# Reshaping a minibinder for a DUF192 domain-containing protein

The surface this binder covered on a DUF192 domain-containing protein from the Terrabacteria group spanned a helix, stretches of strand and neighboring loops. It mixed exposed aromatic rings with serines and positively charged arginines.

Target sequence: MADVRRVRNQTRGTVLAKRCHVARSLRDRTVGLLGRSSLPPGEGLWIERSPSIHMFFMRFAIDAVFVDGSGRVVRVVEHLRPWRIVAWARGARDCLELPAGSVGPTGTVVGDQLVLEPDPA

Starting minibinder, with 71 residues and four helices: MLPLEVILAKLAQGKLDKKETLKAIKAMAKEVGKSVKDAEDVYDGMKEFLETEEGKDFKEHAEDVIDMQLQ

Predicted structure:
């Protein structure tokens, strides 16, 4: 079972995900969201050591935020549709996957600092 | 099993031919509960991506992608 964290855009003071699961093992990182039919608002998936993502076999669209080893945003891709789409970012270490349309309202752009915070008590 | 991004990176390096790539795609699909009948479409999508400017840039960093994703 993956960790649950809150993902905050520290630069903007906005929240990207209230309950973000973290995929750390090779299996969890490979499976990603492939077993899901949707991703509820407020949820997210942070995939460690994944500088690239693919949309093959996916059943819904997502937004993606690629970050470097310090959590700094290096690429934002909105509305990645299922199937023949691959996205990657030079300099990325991790990728945050969010419900489609959720990243825009947070104001998140390249250069912003993200923080993974423990689940609030 | 290999993540699709690793399969793509190996294909980009010329380390997998079409037959080997399809076999790897099918193995991953089966492991994660997806249809193996889609493997040709996945392969075609991979080839299409590698012909784009982003795909050519990805190819130049394929070894780093493999190393990072298999840690």
């Amino acid at each position: 079972m993956a960790d649950v964290r809150r993902v905050r855009n520290q630069t903007r003071g906005t929240v990207l995900a209230k309950r973000c699961h973290v995929a750390r093992s090779l299996r969890d990182r490979t499976v990603g969201l492939l077993g899901r039919s949707s991703l509820p608002p407020g949820e997210g998936l942070w995939i460690e050591r994944s500088p690239s993502i693919h949309m093959f076999f996916m059943r819904f669209a997502i937004d993606a935020v690629f970050v470097d080893g310090s959590g700094r945003v290096v690429r934002v891709v909105e509305h990645l549709r299922p199937w023949r789409i691959v996205a990657w970012a030079r300099g990325a270490r991790d990728c945050l996957e969010l419900p489609a349309g959720s990243v825009g309202p947070t104001g998140t752009v390249v250069g912003d600092q993200l923080v993974l915070e423990p689940d609030p008590a | 099993m290999l993540p699709l991004e690793v399969i793509l990176a190996k294909l980009a390096q010329g380390k997998l031919d079409k037959k080997e790539t399809l076999k790897a795609i099918k193995a991953m699909a089966k492991e994660v509960g997806k249809s193996v009948k889609d493997a040709e479409d996945v392969y075609d999508g991979m080839k299409e991506f590698l012909e784009t400017e982003e795909g050519k840039d990805f190819k130049e960093h394929a070894e780093d992608v493999i190393d990072m994703q298999l840690q």

All structures and binding effects here were predicted by computation, and experiments might tell a different story. Each step made substitutions in the running best, initially the starting design. Substituted residues always belong to the binder, and the partners they touch belong to the target.

## Step 1: E5→S, D41→L and F49→G

E5 in helix 1 lay against target S52, I53 and H54. In helix 3, D41 grazed W83 and F49 covered V86. The result was a large predicted loss. L41 reached W83, but S5 only brushed the strand and G49 had no lasting contact. Shrinking those two side chains probably cost more than the leucine offered.

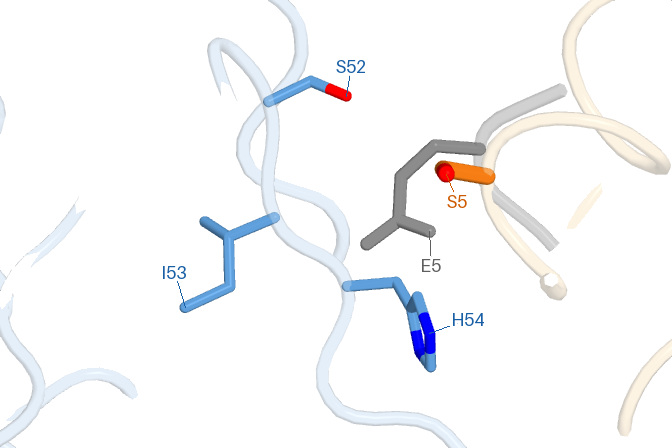
E5→S beside target S52, I53 and H54, with the old side chain gray, the new one orange and target residues blue. Throughout, dashed lines are the polar contacts of just the one model drawn; the text follows the consensus of the predictions, so the two can differ.

## Step 2: D38→G

D38 in helix 3 rested on target F57 and W83. Predicted binding was reduced. Glycine hardly reached either ring, suggesting that this spot needs a side chain, although glycine may also have loosened the helix.

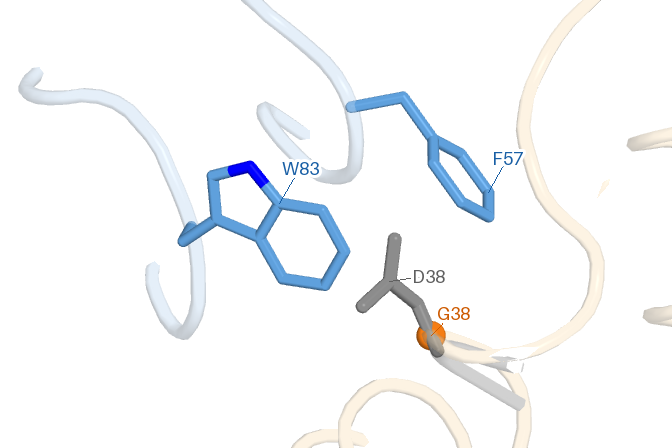
D38→G beside target F57 and W83.

## Step 3: F58→M, V65→H and Q71→W

In helix 4, F58 leaned on target W88 and V65 skimmed P51 and S52, while terminal Q71 hydrogen-bonded to R49. The trio was predicted to be highly damaging. H65 bonded to S52 and touched W88, but M58 lost its hold on that ring. The missing aromatic contact may have contributed.

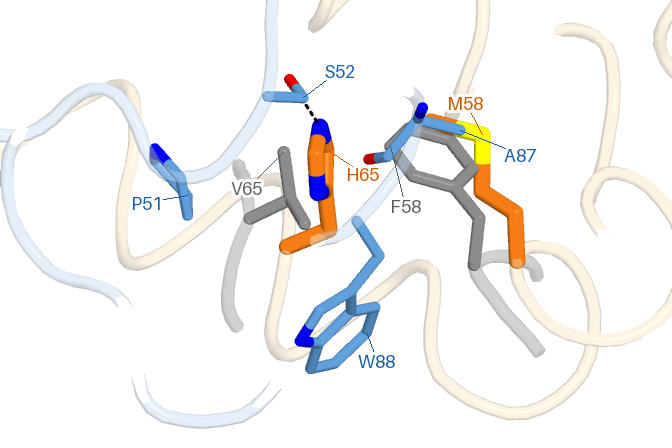
V65→H and F58→M with target P51, S52 and W88.

## Step 4: D41→Q, D57→E and Q69→E

D41 sat near target W83. In helix 4, D57 engaged W88 and R90, and Q69 met R29, S50, P51 and S52. A predicted loss followed. Q41 reached W83 and E57 kept both partners. E69 formed a salt bridge with R29 but left S50 through S52, possibly a poor trade.

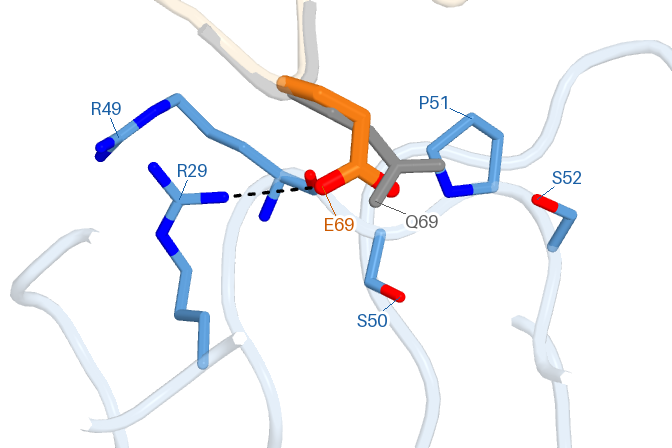
Q69→E among target R29, S50, P51 and S52.

## Step 5: K34→M, V42→H and Q71→W

Loop residue K34 hydrogen-bonded to the backbone of target L34, V42 in helix 3 nestled among F56, F57 and W83, and Q71 met R49. Predicted binding was sharply reduced, and the binder could not be placed reliably. Polar histidine may suit the aromatic cluster poorly, but no contacts could confirm that.

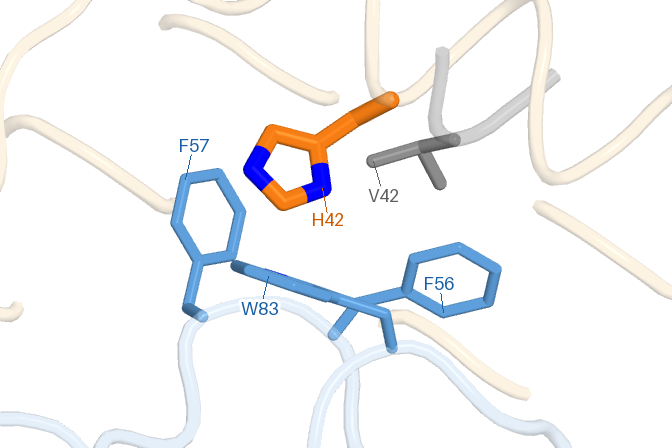
V42→H with target F56, F57 and W83.

## Step 6: V65→F

V65 made only glancing contact with target P51 and S52. This substitution brought a large predicted loss. F65 pressed against both, but binder D57 stopped resting on W88 and binder M68 left R49 and R93. The bulky ring probably disturbed the seating of helix 4.

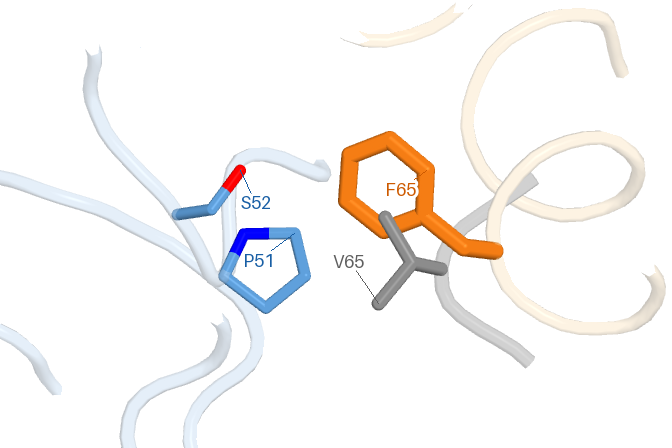
V65→F beside target P51 and S52.

## Step 7: L4→N, E54→Y and D57→V

L4 in helix 1 touched target H54, F56 and F57. In helix 4, E54 paired with R75 and hydrogen-bonded to W88, while D57 paired with R90. The combination was predicted to be severely damaging, with no dependable arrangement of the complex. Removing a hydrophobic contact and both acids is a plausible cause.

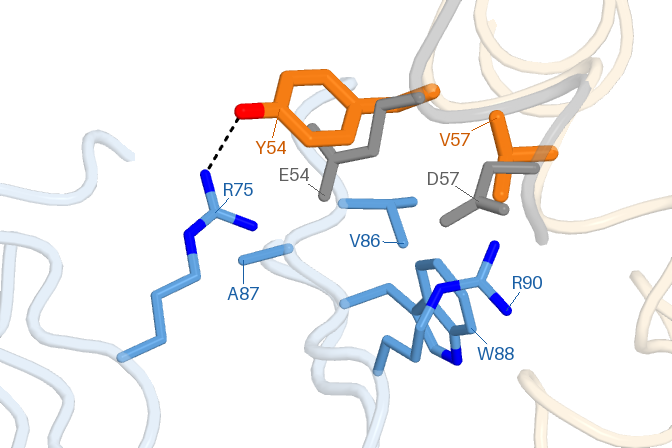
E54→Y and D57→V near target R75, W88 and R90.

## Step 8: E5→Y, V42→W and F49→Y

E5 lay along target S52 through H54, V42 in the aromatic cluster, and F49 on V86. Predicted binding was greatly reduced. The binder's position became uncertain, so crowding by the larger side chains is only a guess.

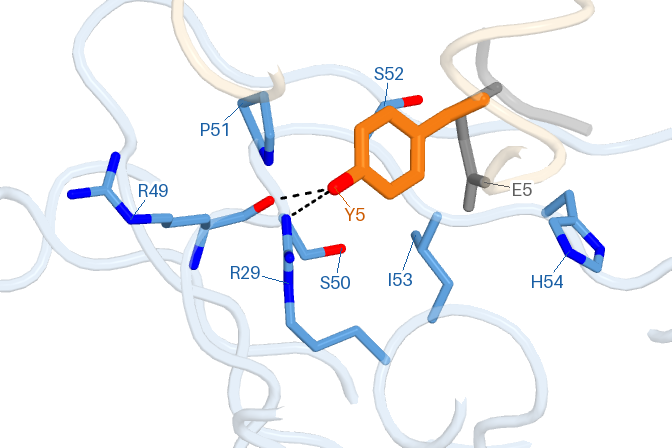
E5→Y near target S52, I53 and H54.

## Step 9: V32→F, K34→Q and D41→E

V32 in helix 2 touched target V31, K34 held L34 and F57, and D41 grazed W83. These substitutions were predicted to be damaging. F32 spread onto R27 and T30 and E41 reached W83, but Q34 let go of L34 and binder M28 left T30. Those losses may have outweighed the additions.

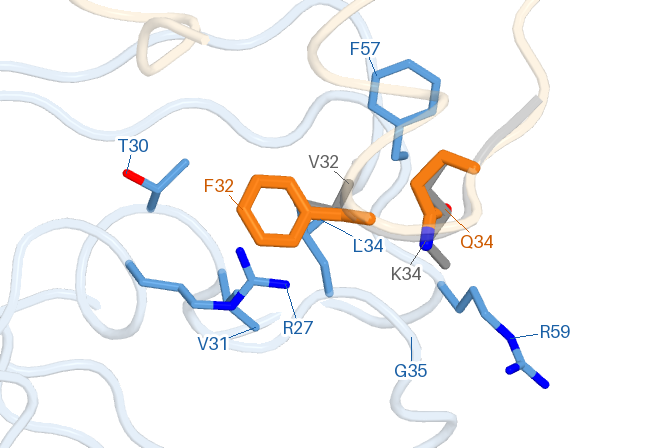
K34→Q and V32→F with target R27, T30, V31, L34 and F57.

## Step 10: M68→L

M68, late in helix 4, lay against target R49, P51 and R93. Predicted binding was improved, and this design became the running best. L68 kept the same partners, while binder V65 settled onto P51. Leucine, compact and less flexible, probably fitted the proline and the arginines' nonpolar stems more neatly.

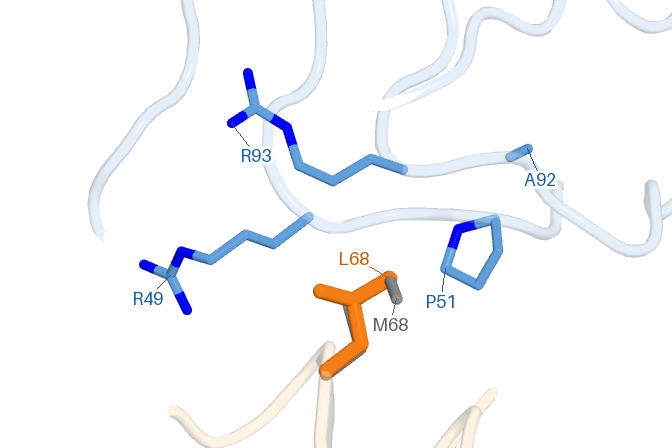
M68→L against target R49, P51 and R93.

## Step 11: M1→E, P3→D and E48→D

In the opening loop, M1 touched target T30 and P3 touched L26 and T30. E48 in helix 3 paired with R84. The predicted loss was large. D48 kept the salt bridge, but E1 left T30 and D3 left L26, suggesting that acids suit this partly hydrophobic patch poorly.

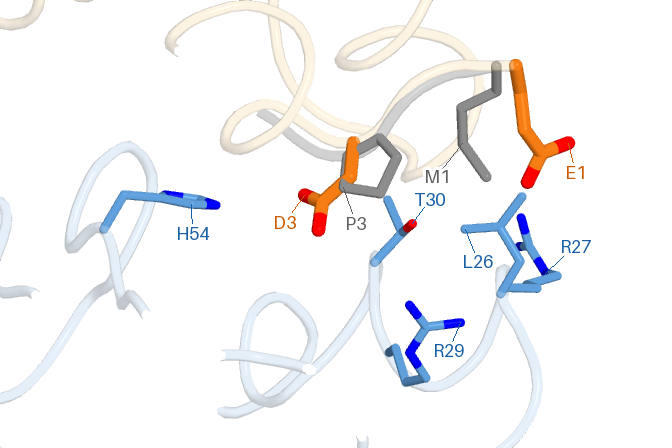
P3→D and M1→E near target L26 and T30.

## Step 12: L68→Q

L68 sat against target R49, P51 and R93. Glutamine was predicted to be very damaging. It retained those partners and added a hydrogen bond to R93's backbone, though several contacts elsewhere disappeared. Partly burying an amide may have cost more than the bond returned.

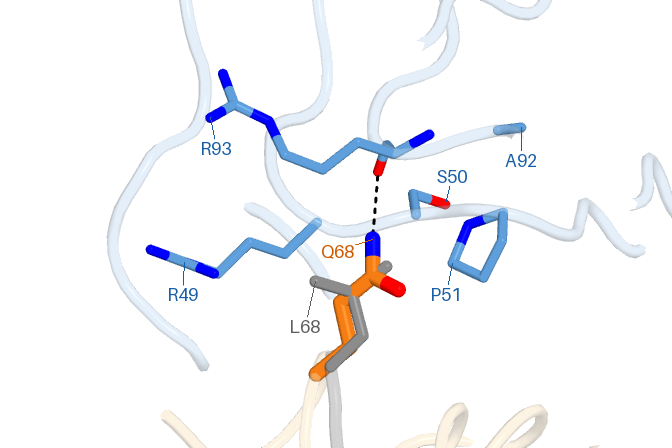
L68→Q against target R49, P51 and R93.

## Step 13: D38→V, D41→E and F58→M

In the running best, D38 touched target F57 and W83, D41 formed a salt bridge with R84, and F58 met W88. Predicted binding was reduced. V38 and M58 kept their partners, whereas E41 exchanged R84 for W83. The lost charge pair or the missing ring at 58 could be responsible.

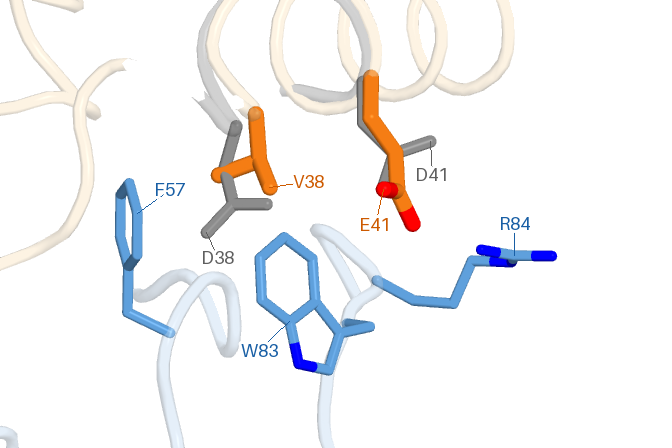
D38→V and D41→E with target F57, W83 and R84.

## Step 14: P3→Q, D41→E and V65→L

P3 rested on target L26 and T30, D41 paired with R84, and V65 touched P51. Together the substitutions gave a predicted loss. Q3 held its contacts and L65 reached W88, but E41 again abandoned R84 and binder E54 lost a hydrogen bond to W88. Either missing interaction may have mattered.

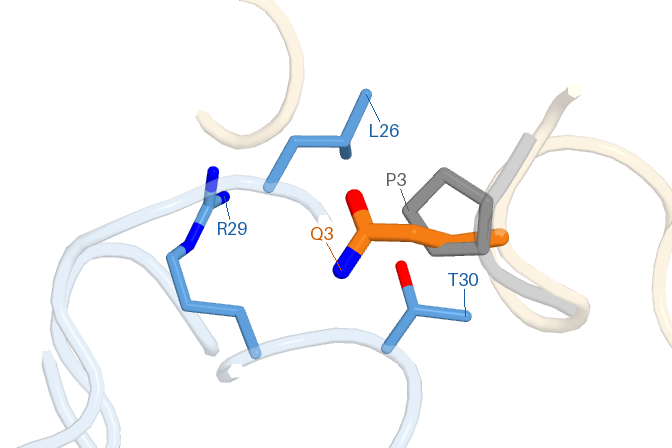
P3→Q beside target L26, R29 and T30.

## Step 15: D38→I, V42→I and F58→L

D38 contacted target F57 and W83, V42 contacted F56 and F57, and F58 lay on W88. Predicted binding was strongly reduced. Those contacts survived and I42 added W83, while binder D41 lost its bridge to R84. The contacts do not readily explain so large a drop.

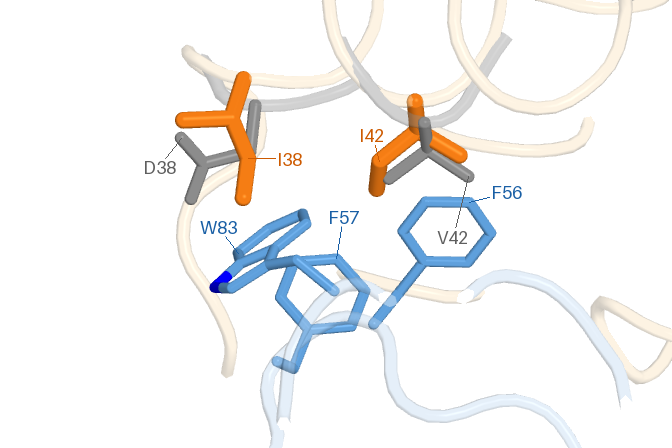
V42→I and D38→I with target F56, F57 and W83.

## Step 16: E5→M, D38→Y and Q69→Y

E5 touched target S52 and H54, D38 met F57 and W83, and Q69 lay on P51 while hydrogen-bonding to R29 and S50. The set was predicted to be advantageous and joined L68 in the running best.

M5 extended to target I53, I85 and A87, Y38 kept both aromatic partners, and Y69 added hydrogen bonds to S52. Fuller coverage of nonpolar surface probably helped, although no substitution can be credited alone.

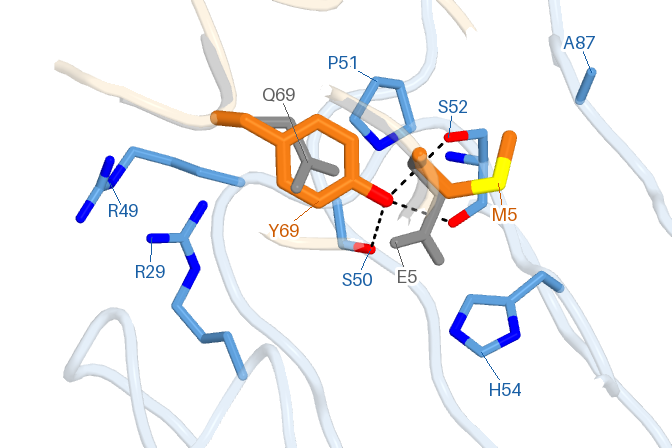
Q69→Y and E5→M with target S50, P51, S52, H54 and A87.

## Step 17: E31→D, H61→N and Y69→W

E31 in helix 2 paired with target R27, H61 in helix 4 rested on W88, and Y69 engaged R29 and S50 through S52. A predicted gain made this the running best.

D31 preserved the salt bridge, N61 added a hydrogen bond to target R90, and W69 leaned on R29 while giving up some hydrogen bonding to the serines. Tryptophan's broad ring often suits arginine, but its share of the gain was not isolated.

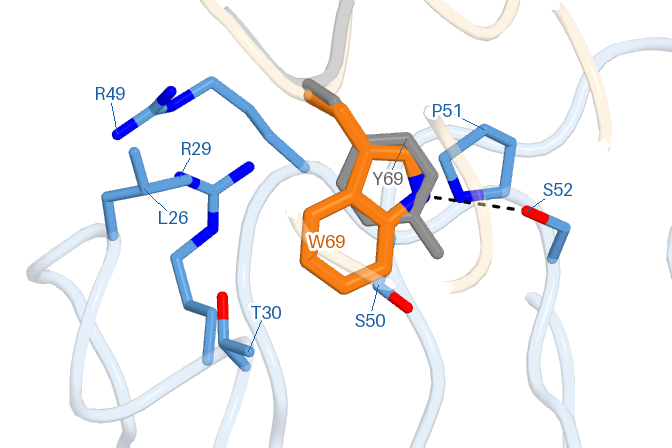
Y69→W among target R29, S50, P51 and S52.

## What this target wants from a binder

The overall best came from step 17, a large predicted gain over the start with a confidently modelled interface. It carried E5→M, E31→D, D38→Y, H61→N, M68→L and Q69→W.

Final sequence: MLPLMVILAKLAQGKLDKKETLKAIKAMAKDVGKSVKYAEDVYDGMKEFLETEEGKDFKENAEDVIDLWLQ

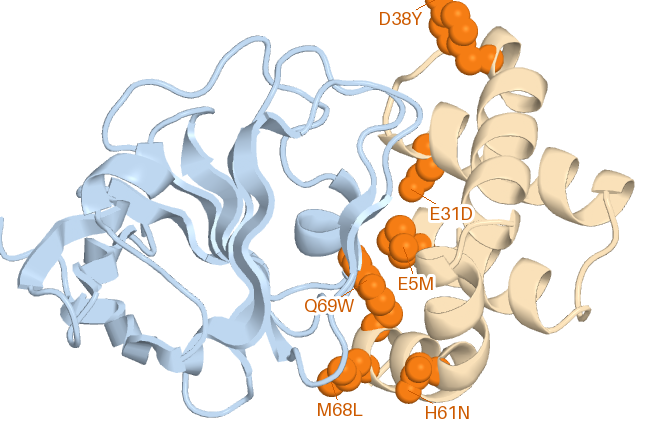
The final complex, with the target pale blue, the binder pale orange and side chains that differ from the start as orange spheres.

The predictions favor nonpolar cover for the target's strands and rings: binder L4 and M5 along H54, Y38 and V42 at the aromatic cluster, F49 on V86, and F58 on W88. Around target P51, they favor a small valine at binder position 65, leucine at 68 and an aromatic at 69. The preferences at 65 and 68 rest on single substitutions, while most others are inferred from combinations.

They also favor keeping polar partners for the target's arginines: binder D31 for R27, D41 and E48 for R84, E54 for R75, and N61 for R90, along with binder K34's bond to the target backbone. They argue against glycine at binder position 38, bulk at 65, a polar amide at 68 and, less certainly, acids at 1 and 3. Extra contacts alone were no guarantee of a predicted gain.